# Editing a minibinder against CheW

The starting design is a 67-residue minibinder with no reliably predicted position on its target, the chemotaxis protein CheW from Alphaproteobacteria.

Target: MSGAAEQIELISFEIGEQEYCIDVRSVREIRGWSPTTAMPQTPDYMLGVINLRGTVIPVLDLRCRLGLGPTEPSARHVIVVIEHDARTAGLLVDAVQETFQVDAGLLQAAPTMGGSPQDRLVDAVIPLEHRMLSRLVVGSLFPAEVLQVFEALEPA

Starting design: GPSLLDVRLRATRVDGDVEVEIVEADEPYADNIELRPSVVGDYAYVNVYYLDENGRERRRLRRVRIQ

Folding the sequences together gives this model.
Amino acid sequence: MSGAAEQIELISFEIGEQEYCIDVRSVREIRGWSPTTAMPQTPDYMLGVINLRGTVIPVLDLRCRLGLGPTEPSARHVIVVIEHDARTAGLLVDAVQETFQVDAGLLQAAPTMGGSPQDRLVDAVIPLEHRMLSRLVVGSLFPAEVLQVFEALEPA
Amino acid sequence: GPSLLDVRLRATRVDGDVEVEIVEADEPYADNIELRPSVVGDYAYVNVYYLDENGRERRRLRRVRIQ
């Protein structure tokens, strides 16, 4: 047995040929894609809203949010329902892969792309045997323009 | 104290619905799962509820292949 190491539990998913992951504790549920109701005056990466058991939540096109262009949603796509700071949103992705644990020591800082560090959506990369995963910062998926959508959804 | 541990799950299709059950429960704190799994492709996703070492209820999303 190696010495003690901190474990991080992640869930991975695909967008195009790239693999991403997030802290599994941020994930509320996984569901297949369903049509959204578009909302005017929202960011391009916001597909619209869905009714999740009586609660209206926004759904983000994560591919578009990452600057990789819009998704044309279909029955093959998946919505990853996340929760952050008591707010719930869906992330449209191509497929969900697995949950797994890694030693925190395997995380490497994501390459800086030259720009504002406060806009960083990916903070770490995780090299595995035959693949590399990019870890998303869940809080960064909720910038002010997304938070304003939540405010518009609150009952008056 | 209680372990964060191994609950083995089985997902089967019964009358068109997917049911998930605990198959092996050596763990005294992993005794509840949500009734309605989310099904995507060949997999079911369910939350498992347990008590941590402080007695607080926690949840963990689990994936299981549908038989």

All structures and effects described here come from computer prediction, not measurement. Each trial edits the binder and compares the result with the current lead, the best design so far.

## Trial 1: p.Ala25Val

Is the p.Ala25Val variant predicted to bind more tightly than the starting design? Yes, more tightly, and it becomes the current lead. The binder now settles on CheW, although Val25, in its second strand, makes no lasting contact there. Valine suits β-strands and may steady the fold, but the contacts do not explain the gain.

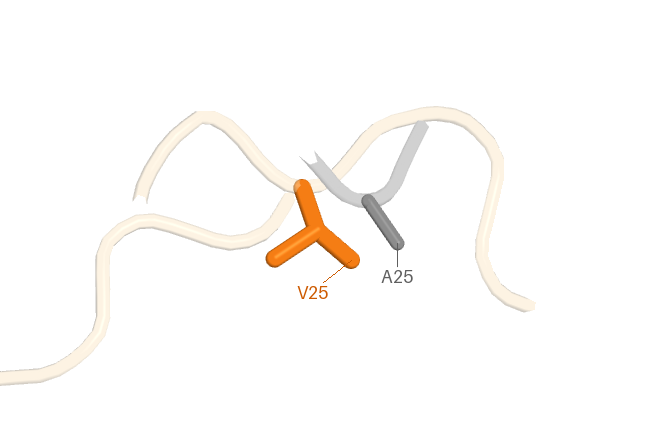
Close-up of p.Ala25Val, with the old side chain gray and the new one orange; target residues would be blue, but none is near enough to draw. Dashes in these pictures mark polar contacts in a single prediction; only those that persist from model to model count as bonds in the text.

## Trial 2: p.Ser38Ala

Any predicted binding penalty from p.Ser38Ala? Yes, a penalty, so the edit is dropped. Ser38, in the binder's third strand, only grazes target Ile30, yet with alanine the binder has no dependable placement. The hydroxyl may matter more than that faint contact suggests.

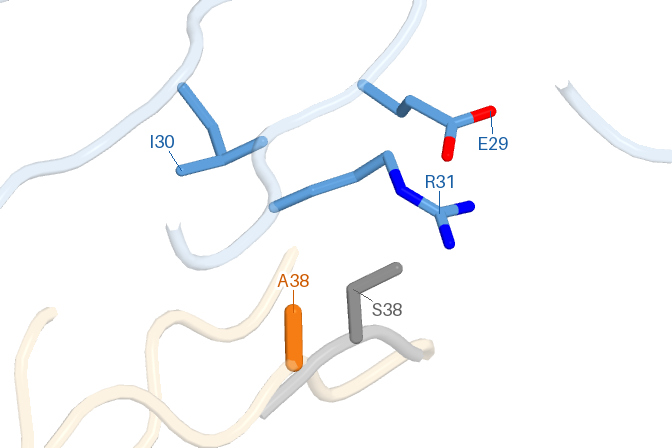
The p.Ser38Ala edit beside target Glu29, Ile30 and Arg31.

## Trial 3: p.Tyr45Leu + p.Leu61Phe

Is it true that p.Tyr45Leu + p.Leu61Phe leaves predicted binding unaffected? No, it rises, and both edits are kept.

In the binder's fifth strand, Leu61 only brushes the target. Phe61 packs against target Ile11, Val24, Val27, Arg28, Glu29 and Ile30, and its backbone hydrogen-bonds to Thr99. The ring plausibly fills this largely hydrophobic patch better. In the fourth strand, Tyr45 rests on target Ile30 and Val96, bonding to the latter's backbone, whereas Leu45 lies against Ile30, Arg31 and Val78.

Binder Ser38 gains a hydrogen bond to the target's Gly32 backbone, while binder Val40 and Asn47 lose contacts. Neither edit can be credited alone.

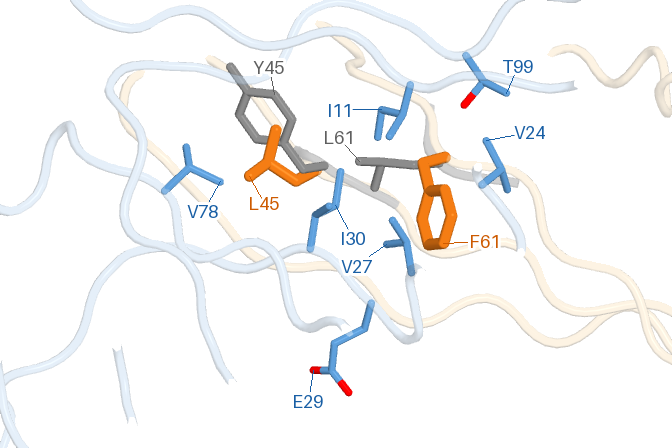
The p.Tyr45Leu and p.Leu61Phe edits among target Ile11, Val24, Val27, Ile30 and Val78, with the old binder laid onto the new pose.

## Trial 4: p.Ser38Arg

Is the p.Ser38Arg variant a stronger binder in the model? No, it is much weaker and is set aside. Binder Ser38 sits against target Arg31 and bonds to the Gly32 backbone; with arginine, the complex has no clear arrangement. A long, positive side chain probably crowds this spot and may repel Arg31.

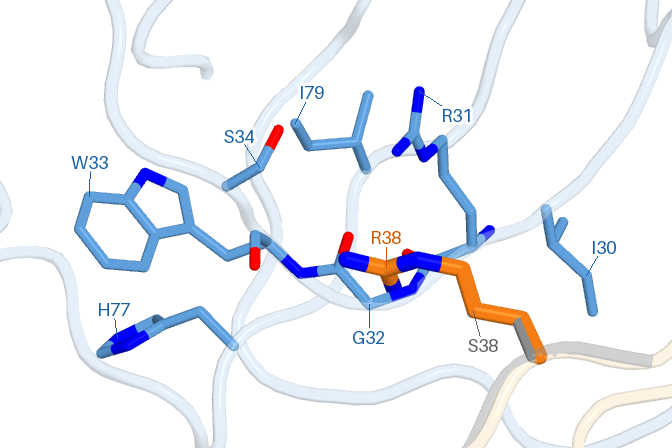
The p.Ser38Arg variant on the earlier design's pose, near target Arg31, Gly32 and Trp33.

## Trial 5: p.Pro28Glu

Does predicted binding survive p.Pro28Glu intact? Yes, and it improves, so Glu28 joins the current lead. Neither residue at this binder loop position keeps in touch with CheW, which leaves the gain unexplained by contacts.

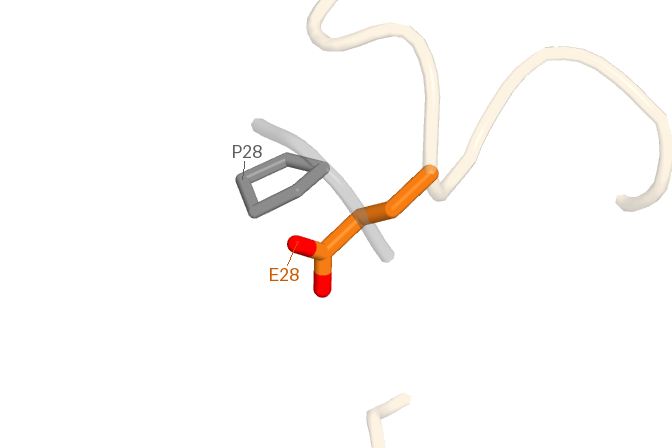
The p.Pro28Glu edit, with the old binder laid onto the new pose and no target residue close enough to show.

## Trial 6: p.Leu4Tyr + p.Arg63Glu

Is the p.Leu4Tyr + p.Arg63Glu variant predicted to bind more tightly than the current lead? No, far less tightly, and both edits are discarded.

Leu4, in the binder's opening loop, nestles against target Glu9, Phe100 and Gln101, while the bulkier Tyr4 only skims Gln101. Binder Arg63, in the fifth strand, lightly touches target Val96, Gln97 and Glu98. Glu63 loses those contacts, perhaps repelled by Glu98. Binder Arg60 also leaves target Thr99, and Phe61 loses its backbone bonding to that residue. Either edit could be responsible.

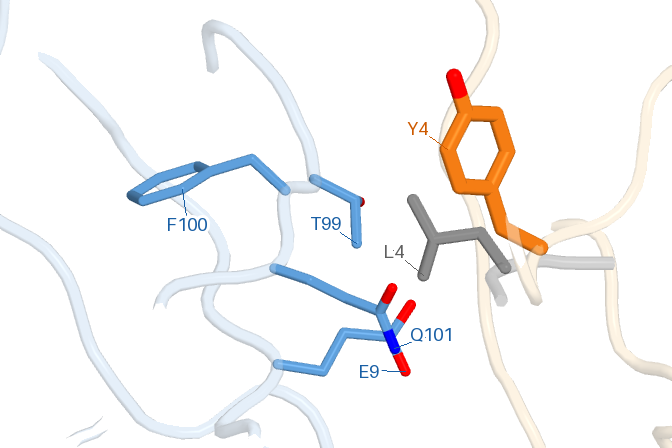
The p.Leu4Tyr edit beside target Glu9, Thr99, Phe100 and Gln101.

## Trial 7: p.Ser3Asn + p.Leu4Phe + p.Arg59Glu

Any predicted penalty from p.Ser3Asn + p.Leu4Phe + p.Arg59Glu? Yes, a large one, and none is kept. The variant cannot be placed with confidence.

In the current lead, Ser3 just reaches target Gln101, Leu4 packs there too, and fifth-strand Arg59 hydrogen-bonds to the target's Val27 backbone. Glutamate removes the like-charge pairing of Arg59 with target Arg28, but its side chain cannot donate a hydrogen bond. The ring at position 4 may also fit poorly, though these effects cannot be separated.

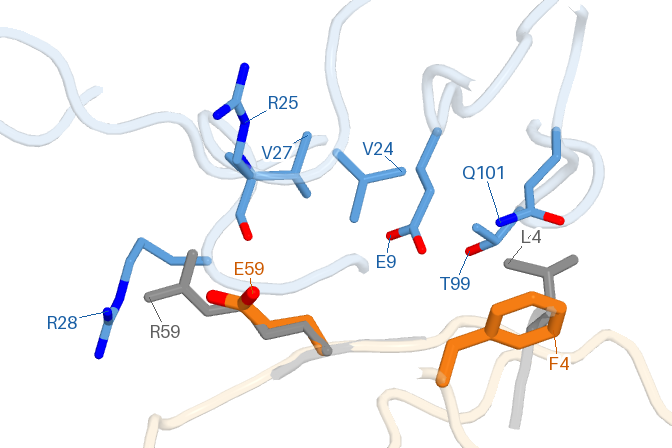
The p.Leu4Phe and p.Arg59Glu edits on the earlier design's pose, with target Glu9, Val27, Arg28 and Gln101.

## Trial 8: p.Leu4Asp

Is it true that p.Leu4Asp leaves modelled binding unaffected? No, it drops sharply, so leucine stays. The binder's packing on target Glu9, Phe100 and Gln101 gives way to an uncertain placement. Aspartate offers little hydrophobic surface and would bring negative charge near Glu9. Together with the aromatic variants, this suggests that both leucine's shape and its oily character matter.

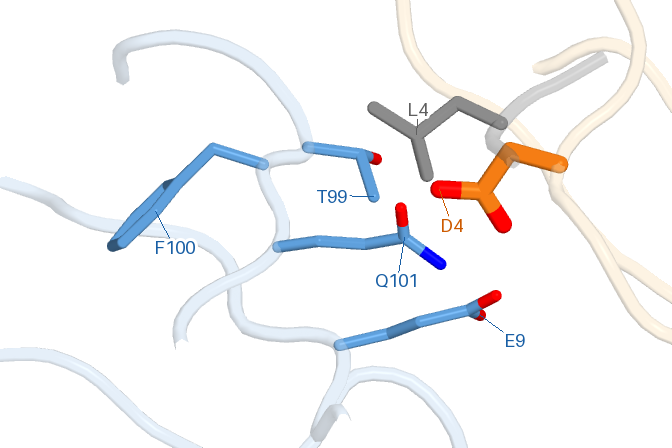
The p.Leu4Asp variant on the earlier design's pose, beside target Glu9, Phe100 and Gln101.

## Trial 9: p.Asp6Arg + p.Pro37Tyr + p.Arg62Leu

Is the p.Asp6Arg + p.Pro37Tyr + p.Arg62Leu variant predicted to be a stronger binder? Yes, stronger, and all three edits carry forward.

Binder positions 6, in a loop, and 37, in the third strand, have no persistent target contact before or after. In the fifth strand, Arg62 forms a salt bridge with target Glu98, whereas Leu62 only brushes Ile30 and Glu98. Binder Arg60 also loses its salt bridge to target Glu9. These contacts do not account for the improvement. Replacing a proline within a strand might help the fold, but that edit is not tested alone.

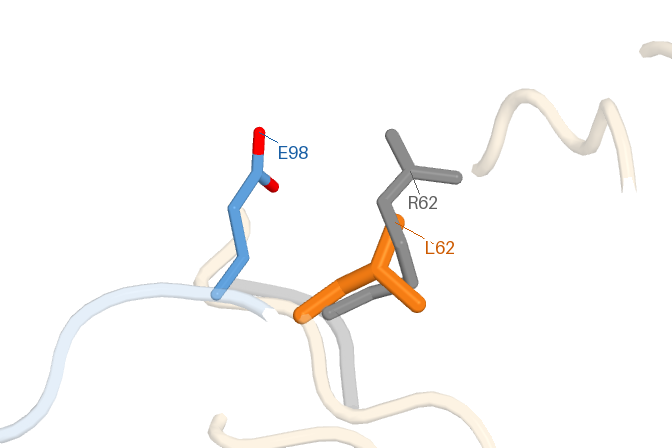
The p.Arg62Leu edit beside target Glu98.

## Trial 10: p.Leu45Val + p.Arg59Glu

Does predicted binding survive p.Leu45Val + p.Arg59Glu intact? No, it weakens greatly, and the current lead stands.

Binder Leu45 now spans target Ile30, Arg31, Val78 and Val96; the shorter valine reaches only the first two. Arg59 lies on target Val24 and bonds to the Val27 backbone, while Glu59 merely grazes Val27. Binder Pro2 also loses its backbone bond to target Gln101, and Arg36 leaves target Arg53. Both edits thin the interface, so both may contribute.

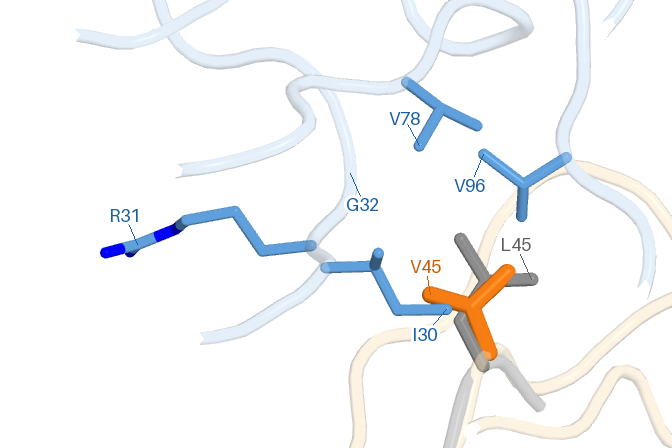
The p.Leu45Val edit with target Ile30, Arg31, Val78 and Val96.

## Trial 11: p.Leu45Asn + p.Arg60Trp + p.Arg63Glu

Is the p.Leu45Asn + p.Arg60Trp + p.Arg63Glu variant expected to bind more tightly than the current lead? No, far less tightly, so it is dropped.

No settled pose emerges. Asparagine would put a polar group where binder Leu45 meets target Ile30, Val78 and Val96, a plausible cost. The two fifth-strand arginines make only glancing contacts, but both lie near target Glu98, so losing their positive charge may hurt too.

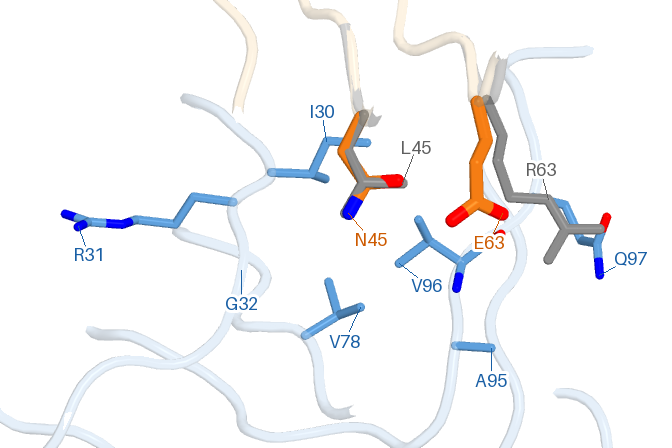
The p.Leu45Asn and p.Arg63Glu edits on the earlier design's pose, with target Ile30, Val78, Val96 and Gln97.

## Trial 12: p.Asn47Val

Any computed binding penalty from p.Asn47Val? Yes, a heavy one, so asparagine remains. Asn47, in the binder's fourth strand, rests on target Glu29 and hydrogen-bonds to the Ile30 backbone. Valine keeps the packing but has no polar group for the bond. Binder Ser38 also loses its bond to target Gly32, and Arg36 its contact with target Arg53. Asn47 appears to help align the binder along this target strand.

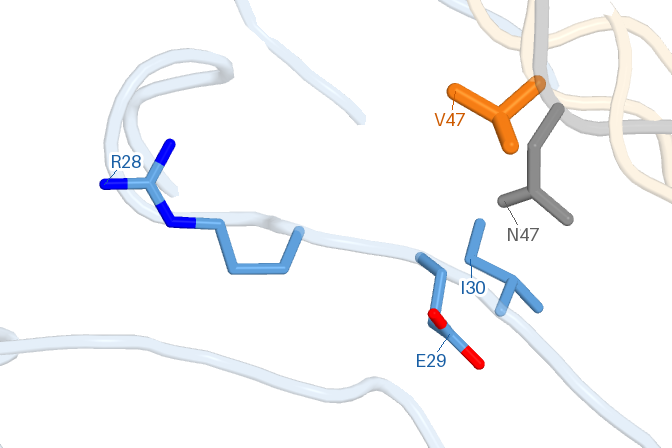
The p.Asn47Val edit beside target Arg28, Glu29 and Ile30.

## Trial 13: p.Phe61Leu

Is it true that p.Phe61Leu leaves predicted binding unaffected? No, it falls steeply, and phenylalanine is retained. Binder Leu61 keeps the backbone bonding to target Thr99 and still meets Ile11, Val24, Val27 and Ile30, but misses Arg28 and Glu29. This reversal isolates one edit from trial 3 and shows that Phe61 matters in the current lead, probably because its ring fills the patch more completely.

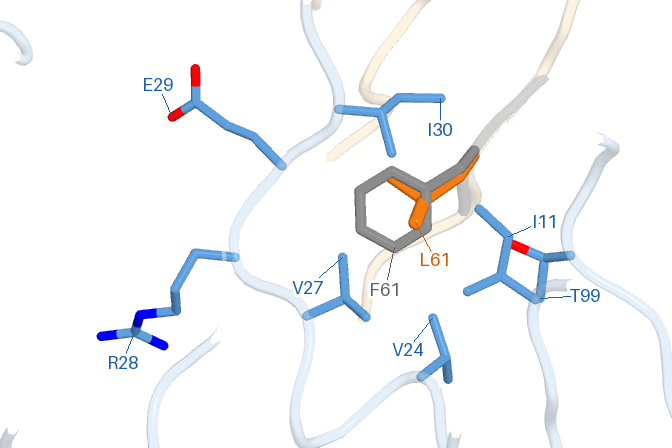
The p.Phe61Leu edit among target Ile11, Val24, Val27, Arg28, Glu29 and Ile30.

## Trial 14: p.Arg63Ser

Is the p.Arg63Ser variant a stronger binder in the model? No, it is weaker and is not adopted. Binder Arg63 skims target Ala95 through Glu98. Serine gains a hydrogen bond to the Val96 backbone, but binder Leu45 loses Val96 and Arg36 loses target Arg53. The new bond seems not to repay the lost packing or the positive charge near Glu98.

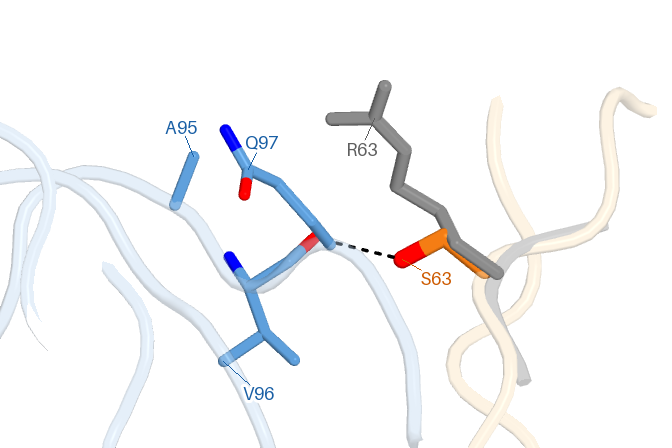
The p.Arg63Ser edit beside target Ala95, Val96 and Gln97.

## Trial 15: p.Arg8Glu + p.Leu9Ala + p.Glu19Val

Does predicted binding survive p.Arg8Glu + p.Leu9Ala + p.Glu19Val intact? Yes, essentially intact, but with no clear gain the current lead stays. These positions in the binder's first two strands make no regular contact with CheW before or after, which may explain their tolerance.

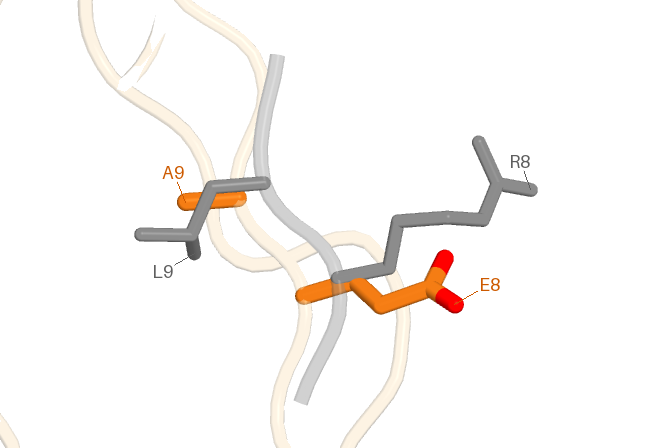
The p.Arg8Glu and p.Leu9Ala edits, with no target residue near enough to draw.

## Trial 16: p.Ser38Thr + p.Leu45Val + p.Tyr49Leu

Is the p.Ser38Thr + p.Leu45Val + p.Tyr49Leu variant predicted to bind more tightly than the current lead? No, far less tightly, and the edits are left behind.

Binder Thr38 packs on target Arg31 instead of bonding to the Gly32 backbone. Val45 keeps target Ile30 and Val96 but loses Arg31 and Val78. Fourth-strand Tyr49 hydrogen-bonds to the target's Arg28 backbone, a contact leucine does not replace. Binder Arg59 shifts its bond from target Val27 to Arg28, and Arg36 loses its salt bridge with target Glu29. No single edit can be blamed.

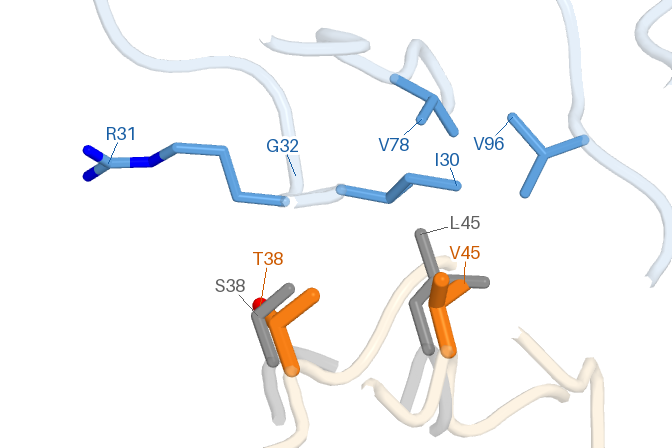
The p.Ser38Thr and p.Leu45Val edits with target Ile30, Arg31, Gly32, Val78 and Val96.

## The resulting design

The best design comes from trial 9 and carries p.Asp6Arg + p.Ala25Val + p.Pro28Glu + p.Pro37Tyr + p.Tyr45Leu + p.Leu61Phe + p.Arg62Leu. It is predicted to bind far better than the start, with a confidently modelled interface.

Final design: GPSLLRVRLRATRVDGDVEVEIVEVDEEYADNIELRYSVVGDYALVNVYYLDENGRERRRFLRVRIQ

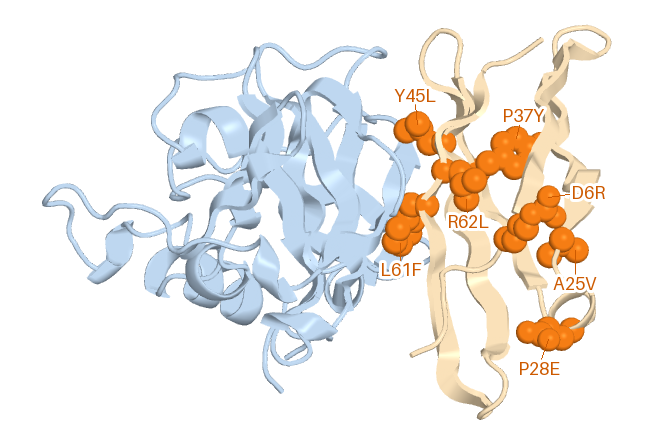
The whole final complex, with the target pale blue, the binder pale orange and side chains that differ from the start as orange spheres.

## What CheW wants from a binder

The predictions favor well-fitted hydrophobic side chains at three binder positions: phenylalanine at 61 against target Ile11, Val24, Val27 and Ile30; leucine at 45 against Ile30, Val78 and Val96; and leucine at 4 beside Phe100.

They also favor hydrogen bonds to the target's backbone from Val27 to Gly32, made by binder Arg59, Tyr49, Asn47 and Ser38, along with arginine at 63 near target Glu98. Binder Arg36 and Arg58 form salt bridges with target Glu29 and Glu9, though neither is edited.

Single edits argue against leucine at binder position 61, aspartate at 4, valine at 47, alanine or arginine at 38, and serine at 63. Combined edits give less certain warnings against rings at 4, shorter side chains at 45, leucine at 49, and glutamate at 59 or 63.